The target is a transcriptional regulator from Actinomycetes.

Target sequence: MAGKLLYRDIVPYETPSSLSALHGPASGVLELPITVHWGPSRRFDLSDTGQRRMAYRALVREGTPEVQEALLNETLLRAEWAELILPERCRALWEERFPELAA

Starting minibinder: HNHYYNLSEEDVRRLYFLFFRTMDRILEELKYRSPEYIKQQVEIQKEFFEVLMIHLKKYGKYEEAEYLKKEYEEFVKEVEKNQ

Backbone model:
Amino acid sequence: MAGKLLYRDIVPYETPSSLSALHGPASGVLELPITVHWGPSRRFDLSDTGQRRMAYRALVREGTPEVQEALLNETLLRAEWAELILPERCRALWEERFPELAA
Amino acid sequence: HNHYYNLSEEDVRRLYFLFFRTMDRILEELKYRSPEYIKQQVEIQKEFFEVLMIHLKKYGKYEEAEYLKKEYEEFVKEVEKNQ
């Protein structure tokens, strides 16, 4: 293993360039990339609160900026943010960069 | 017949990190999710482990495969201890 990298050292949480760059669908079924979510289904119904939050949590935690911008919707993210269960470091990073989420 | 994923080397690199974060998530969820939910997640993680191990070896990532196995075995022990 080059550099003896541990998983905690290698993959930081990432954020989009801006919240206004989030142009993902506001409704319907969202399909997540395999690199963001591993499971029997990668399709999430945005009308279902549990499925929507599961998809959004995965995109926030694991998404690259490009994936986040393509699949997260700004209005939905703002509405759901307080209810997403996220690691403390991840939540802090996003709120530092986008203070409007901390309201 | 076993599931087969044709993962590129780049996909394997990304999935390597996702694997550890998913184990961390499941360990956190032990505290507030039902045993049935946790059992399902553990079964999904086992398939993830098996597929990822095959691809790590395919791409000659033997040190990564060894590390993944060690960490996965500790994860299984921790889940069993808390169920």

All structures and changes in binding described here are computed predictions, not measurements.

## Trial 1

What happens when Leu18 to Met and Phe20 to Leu are made in the binder's first helix?

Result: Predicted binding is stronger, and this becomes the parent sequence. Met18 keeps leucine's contacts with target Val36, His37 and Glu62 and adds Thr35 and Trp38, perhaps through its longer, flexible side chain. Position 20 moves from target Tyr7 to Val11, while binder Arg21 loses a backbone hydrogen bond to target Arg61. Either mutation could supply the gain.

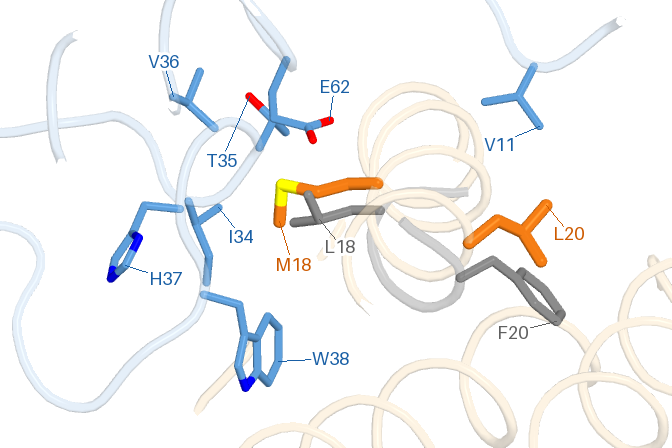
Leu18 to Met and Phe20 to Leu near target Val11, Thr35 and Trp38, with old side chains gray, new ones orange and target residues blue. Dashes in these pictures mark polar contacts in a single prediction; the discussion ignores those that don't recur across predictions.

## Trial 2

How does the binder fare with Asp24 to Glu in helix 1 and Tyr67 to Leu in helix 3?

Result: It is a poorer predicted binder, so the parent stays. Glu24 keeps the salt bridge to target Arg8 but no longer packs against it. Leu67 loses the ring's contact with target Tyr7, and binder Arg14 and Arg21 also shed contacts.

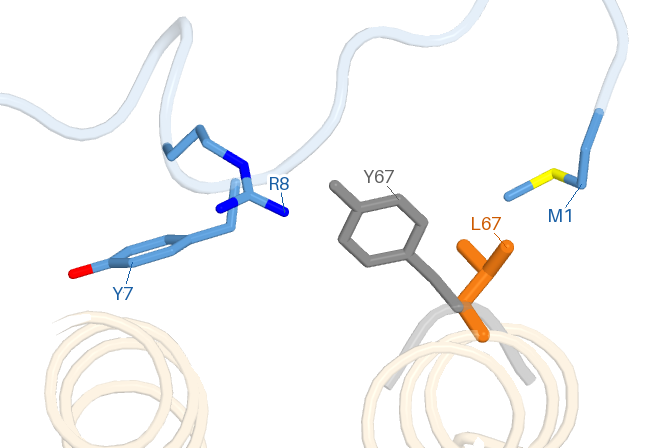
Tyr67 to Leu beside target Tyr7 and Arg8.

## Trial 3

What if Asp24 to Glu is paired with Phe48 to Lys in helix 2?

Result: The pair is predicted to improve binding and is carried forward. The longer Glu24 trades target Arg8 for a salt bridge with Arg89 and a hydrogen bond to Tyr13. Lys48 lies against target Trp38, as phenylalanine did. Binder Arg25 and Glu28 gain contacts with target Pro87, which may offset packing lost around His37 and Trp38.

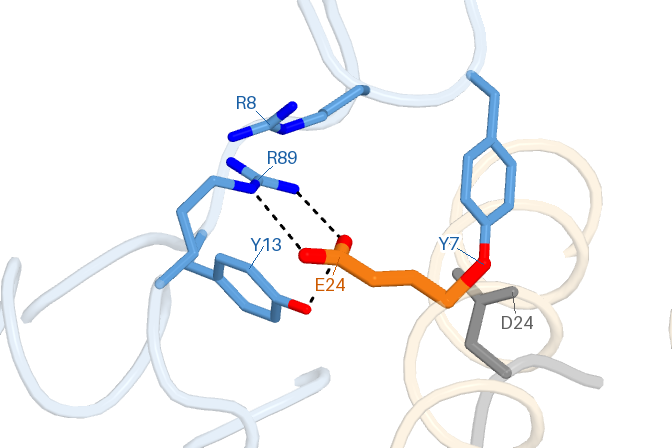
Asp24 to Glu among target Arg8, Tyr13 and Arg89.

## Trial 4

What follows from Leu15 to Met and Arg21 to Lys, both in helix 1?

Result: Predicted binding is much weaker, and the parent is kept. No reliable complex emerges. In the parent, Leu15 touches target Thr35 and Trp38, while Arg21 packs against Val11 and Tyr13, bonds to the Pro12 and Arg61 backbones and forms a salt bridge with Glu62. Lysine keeps the charge but may not sustain that network.

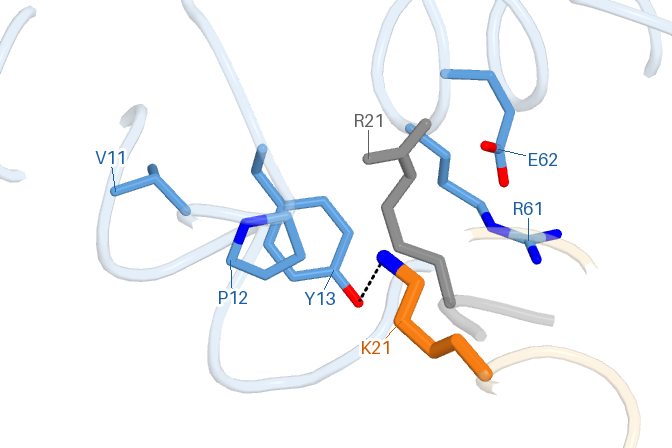
Arg21 to Lys with target Val11, Pro12, Tyr13, Arg61 and Glu62.

## Trial 5

How does Arg21 to Lys do alongside Phe17 to Tyr, a helical turn away?

Result: This is a far poorer predicted binder, again without a dependable placement, and it is dropped. Phe17 only grazes target Leu5, Ile10 and Val11 in the parent. Suspicion falls on the shared lysine, although tyrosine's added hydroxyl could also matter.

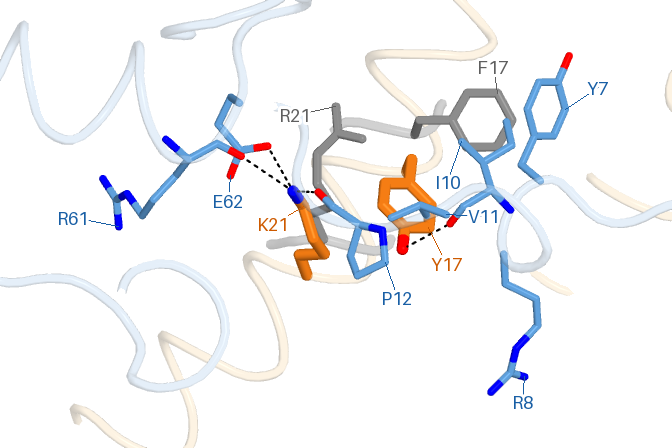
Arg21 to Lys and Phe17 to Tyr near target Ile10, Val11 and Glu62.

## Trial 6

What do Leu15 to Phe in helix 1 and Val51 to Thr in helix 2 do?

Result: They are predicted to impair binding severely and are discarded. Both positions still touch target Trp38, but Phe15 loses Thr35, and binder Arg25 leaves target Pro87. A bulkier residue or a new polar group may sit badly against the tryptophan.

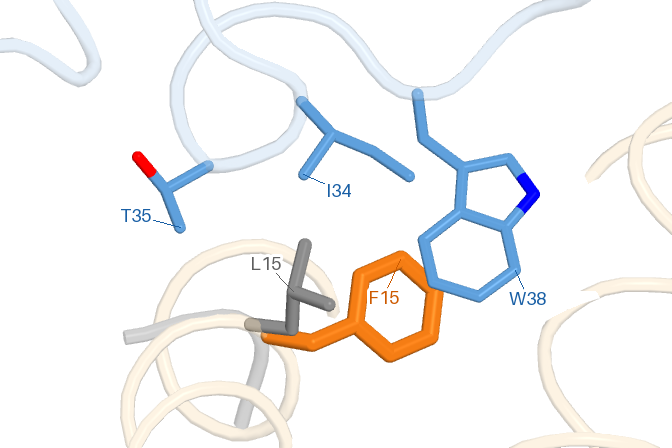
Leu15 to Phe beside target Ile34, Thr35 and Trp38.

## Trial 7

What is the effect of Leu7 to Phe, in the loop before helix 1, with Arg25 to Phe within that helix?

Result: The design is expected to be a stronger binder and becomes the parent sequence. Leu7 had no lasting target contact, whereas Phe7 reaches Ile34 and Trp38. Phe25 removes a positive charge near target Arg61, keeps the packing against Arg61 and Pro87, and adds Ile85 and Leu86. Binder Met18, Lys48 and Leu52 also gain contacts with Trp38. Added hydrophobic packing and reduced repulsion are both plausible causes.

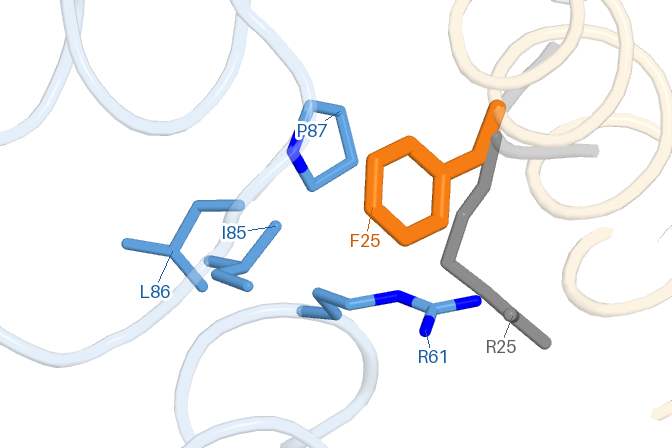
Arg25 to Phe with target Arg61, Ile85, Leu86 and Pro87.

## Trial 8

What happens when Leu15 to Phe accompanies Glu28 to Gln, further along helix 1?

Result: Predicted binding is far weaker, leaving the parent in place. Phe15 adds target Ile34 to its Trp38 contact. Gln28 removes a like charge near target Glu88 and adds a hydrogen bond to the Leu86 backbone. These contacts do not explain the loss, though Phe15 recurs from trial 6.

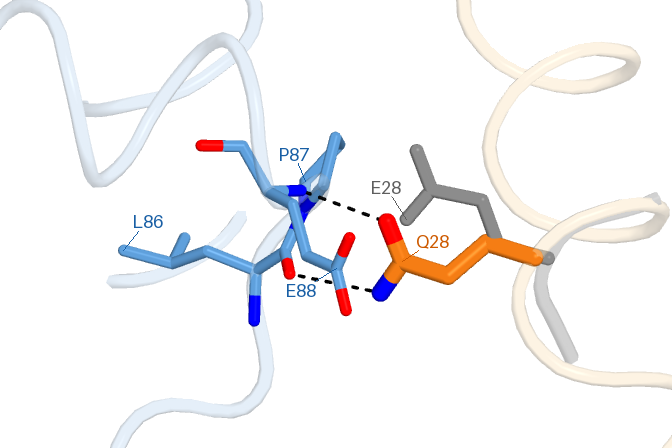
Glu28 to Gln beside target Leu86, Pro87 and Glu88.

## Trial 9

How do Met18 to Tyr and Leu27 to Tyr, both in helix 1, affect the binder?

Result: They are predicted to impair binding and are not kept. Tyr18 retains methionine's partners, adding target His37 and a hydrogen bond to the Trp38 backbone. Tyr27 rests against target Lys4, where leucine only brushed Arg8. The extra contacts leave the decline unexplained.

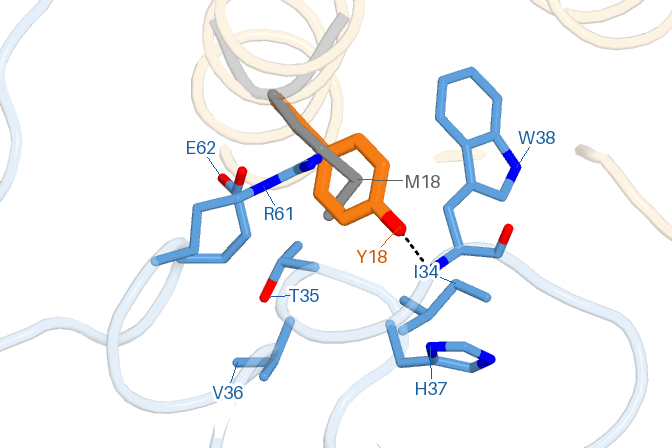
Met18 to Tyr among target Thr35, His37, Trp38 and Glu62.

## Trial 10

What comes of Leu20 to Arg and Glu28 to Asp in helix 1?

Result: A much weaker binder is expected, so the parent stands. Leu20 packs against target Tyr7 in the parent, while Arg20 bonds to the Tyr7 and Asp9 backbones and touches Val11. The shorter Asp28 loses packing against target Pro87 and Glu88 yet stays near Glu88's negative charge. Lost packing or the cost of confining arginine's charge could be responsible.

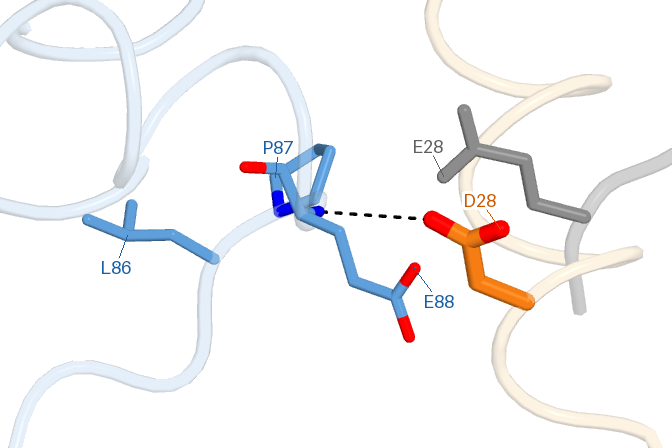
Glu28 to Asp beside target Pro87 and Glu88.

## Trial 11

What about the helix 1 neighbours Glu24 to Asn and Phe25 to Tyr?

Result: Predicted binding is much weaker, and neither is retained. Neutral Asn24 loses the salt bridge to target Arg89. Tyr25 keeps target Arg61 and Pro87 but loses Ile85 and Leu86, perhaps because its hydroxyl suits them poorly. The binder shifts, and its Arg21 loses target Val11 and Pro12.

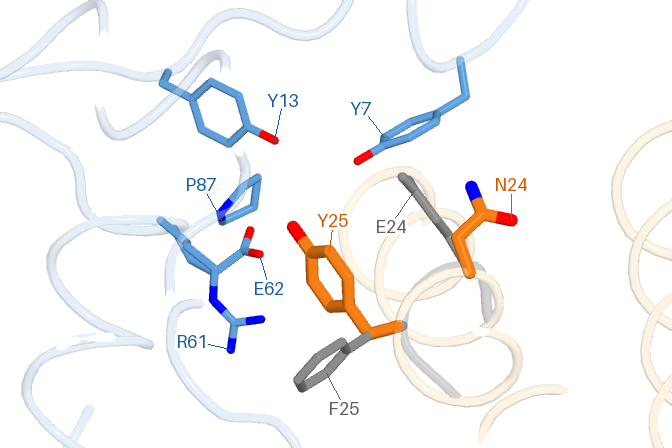
Phe25 to Tyr and Glu24 to Asn near target Tyr7, Arg61 and Pro87, with the old binder laid onto the new pose.

## Trial 12

How does Asp11 to Ser, early in helix 1, combine with Arg21 to Lys?

Result: The variant is a poorer predicted binder and is set aside. Ser11 has only a faint version of aspartate's contact with target Thr35. Lys21 keeps the Glu62 salt bridge and bonds to the target backbone, but stops packing against Val11 and Glu62. Arginine's broad, flat tip may fit here better.

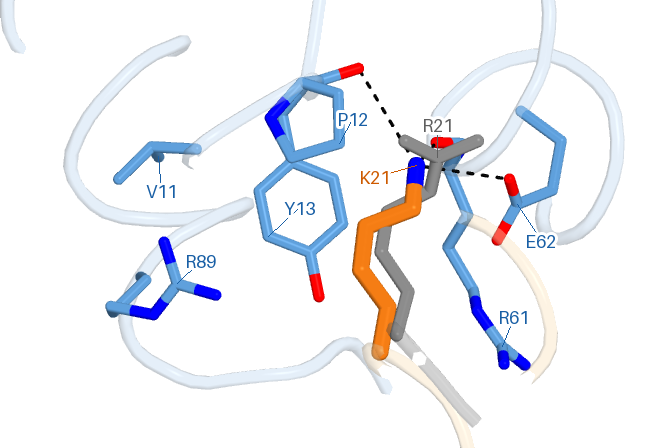
Arg21 to Lys among target Val11, Pro12, Arg61 and Glu62.

## Trial 13

What changes with Asp11 to Glu in helix 1 and Glu74 to His in helix 3?

Result: Predicted binding is about the same, and the parent remains. Glu11 preserves the contact with target Thr35. His74 gives up a salt bridge to target Lys4, suggesting that this pairing contributes little, unless other changes compensate.

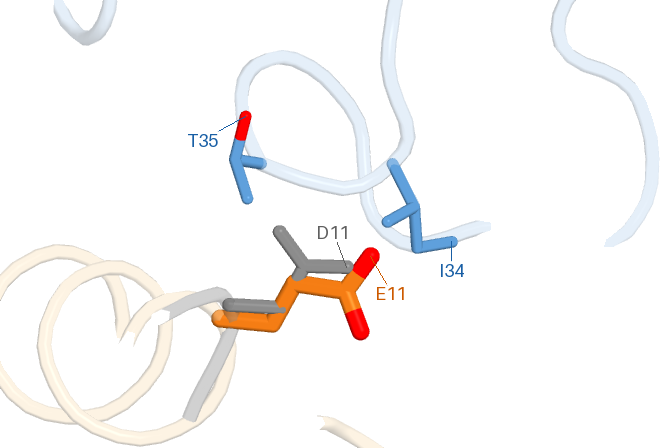
Asp11 to Glu beside target Ile34 and Thr35.

## Trial 14

How does helix 1 respond to Leu20 to Asp with Leu27 to Tyr?

Result: The pair is predicted to impair binding greatly and is rejected. The model finds no trustworthy arrangement. Aspartate puts a charge where leucine met target Tyr7, a likely penalty, although Tyr27 also appeared in the weaker design of trial 9.

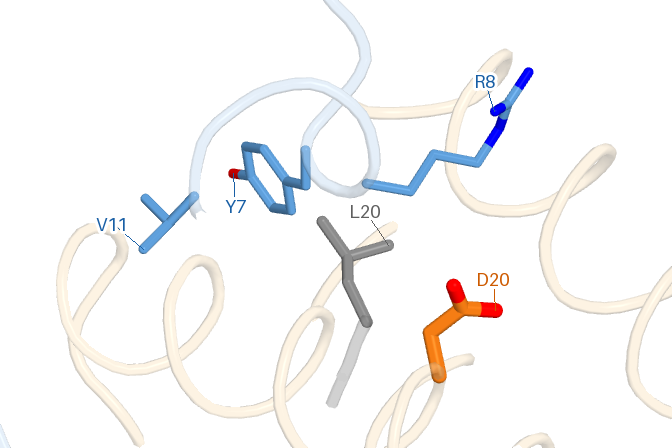
Leu20 to Asp with target Tyr7, Arg8 and Val11.

## Trial 15

What is the outcome of Asp11 to Thr in helix 1 and Leu52 to Tyr in helix 2?

Result: This is expected to be a far weaker binder, so the parent continues. Thr11 only skims target Ile34 and Thr35. Tyr52 touches target Trp38 as leucine did, but binder Met18 loses that contact, possibly because the larger ring crowds the site.

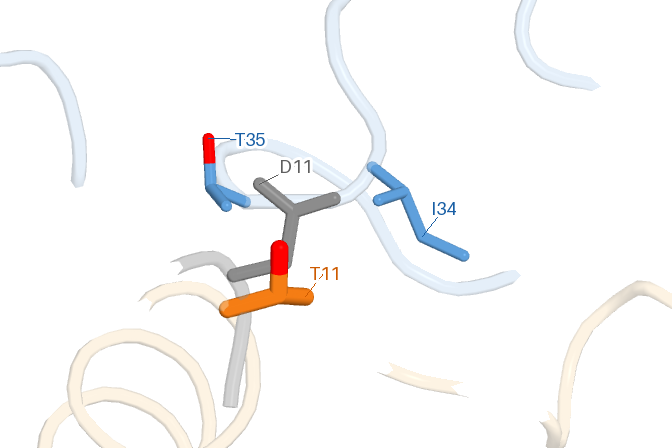
Asp11 to Thr beside target Ile34 and Thr35.

## Trial 16

What do Phe17 to Gly and Glu24 to Asp do in helix 1?

Result: Predicted binding is weaker, and both are dropped. Glycine loses the contact with target Val11 and may loosen the helix. Asp24 returns from target Arg89 to Arg8, while binder Arg21 loses its Pro12 hydrogen bond and its packing against Glu62.

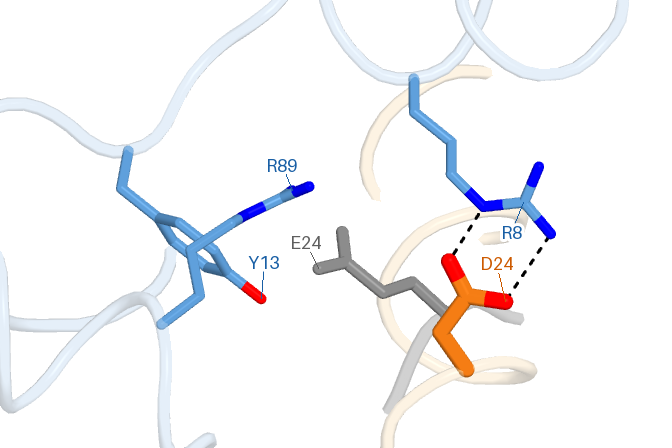
Glu24 to Asp among target Arg8, Tyr13 and Arg89.

## Trial 17

How does Met18 to Ile in helix 1 fare with Tyr67 to Leu in helix 3?

Result: It gives a much poorer predicted binder, and the parent holds. Ile18 keeps target Thr35 and Glu62 but loses Val36 and Trp38, and its branched shape may fit awkwardly. Leu67 loses light contacts with target Leu5, Leu6 and Tyr7. It also featured in the decline of trial 2.

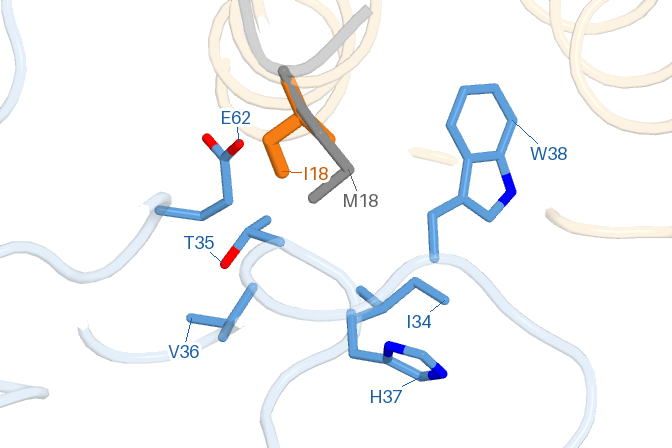
Met18 to Ile among target Thr35, Val36, Trp38 and Glu62.

## Trial 18

What happens with Met18 to Ala in helix 1 and Lys70 to Gly in helix 3?

Result: Predicted binding is essentially unchanged, and the parent is retained. Ala18 touches only target Glu62, and position 70 has no stable target contact either way. Binder Leu15 gains target Thr35, and Glu24 gains Tyr7 and Tyr13, which may compensate. Lost packing at position 18 therefore seems insufficient to explain trial 17.

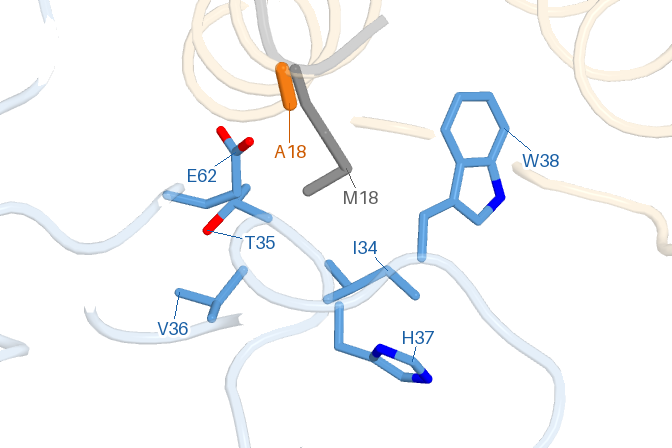
Met18 to Ala among target Thr35, Val36, Trp38 and Glu62.

## The final design

The best design comes from trial 7. It carries Leu7 to Phe, Leu18 to Met, Phe20 to Leu, Asp24 to Glu, Arg25 to Phe and Phe48 to Lys. Its interface is confidently modelled, and it is a far better predicted binder than the start.

Final sequence: HNHYYNFSEEDVRRLYFMFLRTMEFILEELKYRSPEYIKQQVEIQKEKFEVLMIHLKKYGKYEEAEYLKKEYEEFVKEVEKNQ

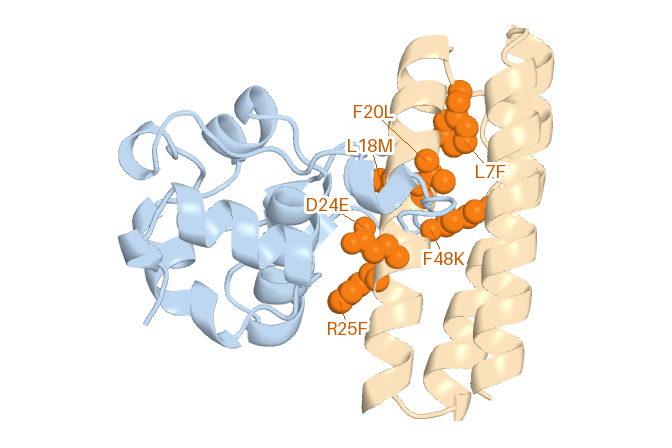
The final complex, with the target pale blue, the binder pale orange and side chains that differ from the start as orange spheres.

## What this target wants

Because mutations came in pairs, these preferences are inferences. The predictions favor surrounding target Trp38 with nonpolar packing from binder Phe7, Leu15, Met18, Val51 and Leu52, joined by Lys48. Position 18 can tolerate alanine, whereas designs with Tyr18, Ile18, Phe15, Thr51 or Tyr52 fare worse.

Along helix 1, the predictions favor Arg21 over lysine between target Val11 and Glu62, with hydrophobic Phe17 and Leu20 facing Val11 and Tyr7. They favor Glu24 reaching target Arg89, Phe25 covering Ile85 to Pro87, and Glu28 against Pro87. Position 11 accepts either acidic residue beside target Thr35.

They argue against a charge at binder position 20, a positive charge or hydroxyl at 25, shorter side chains at 24 and 28, tyrosine at 27 and leucine at 67. Extra contacts alone do not ensure stronger predicted binding.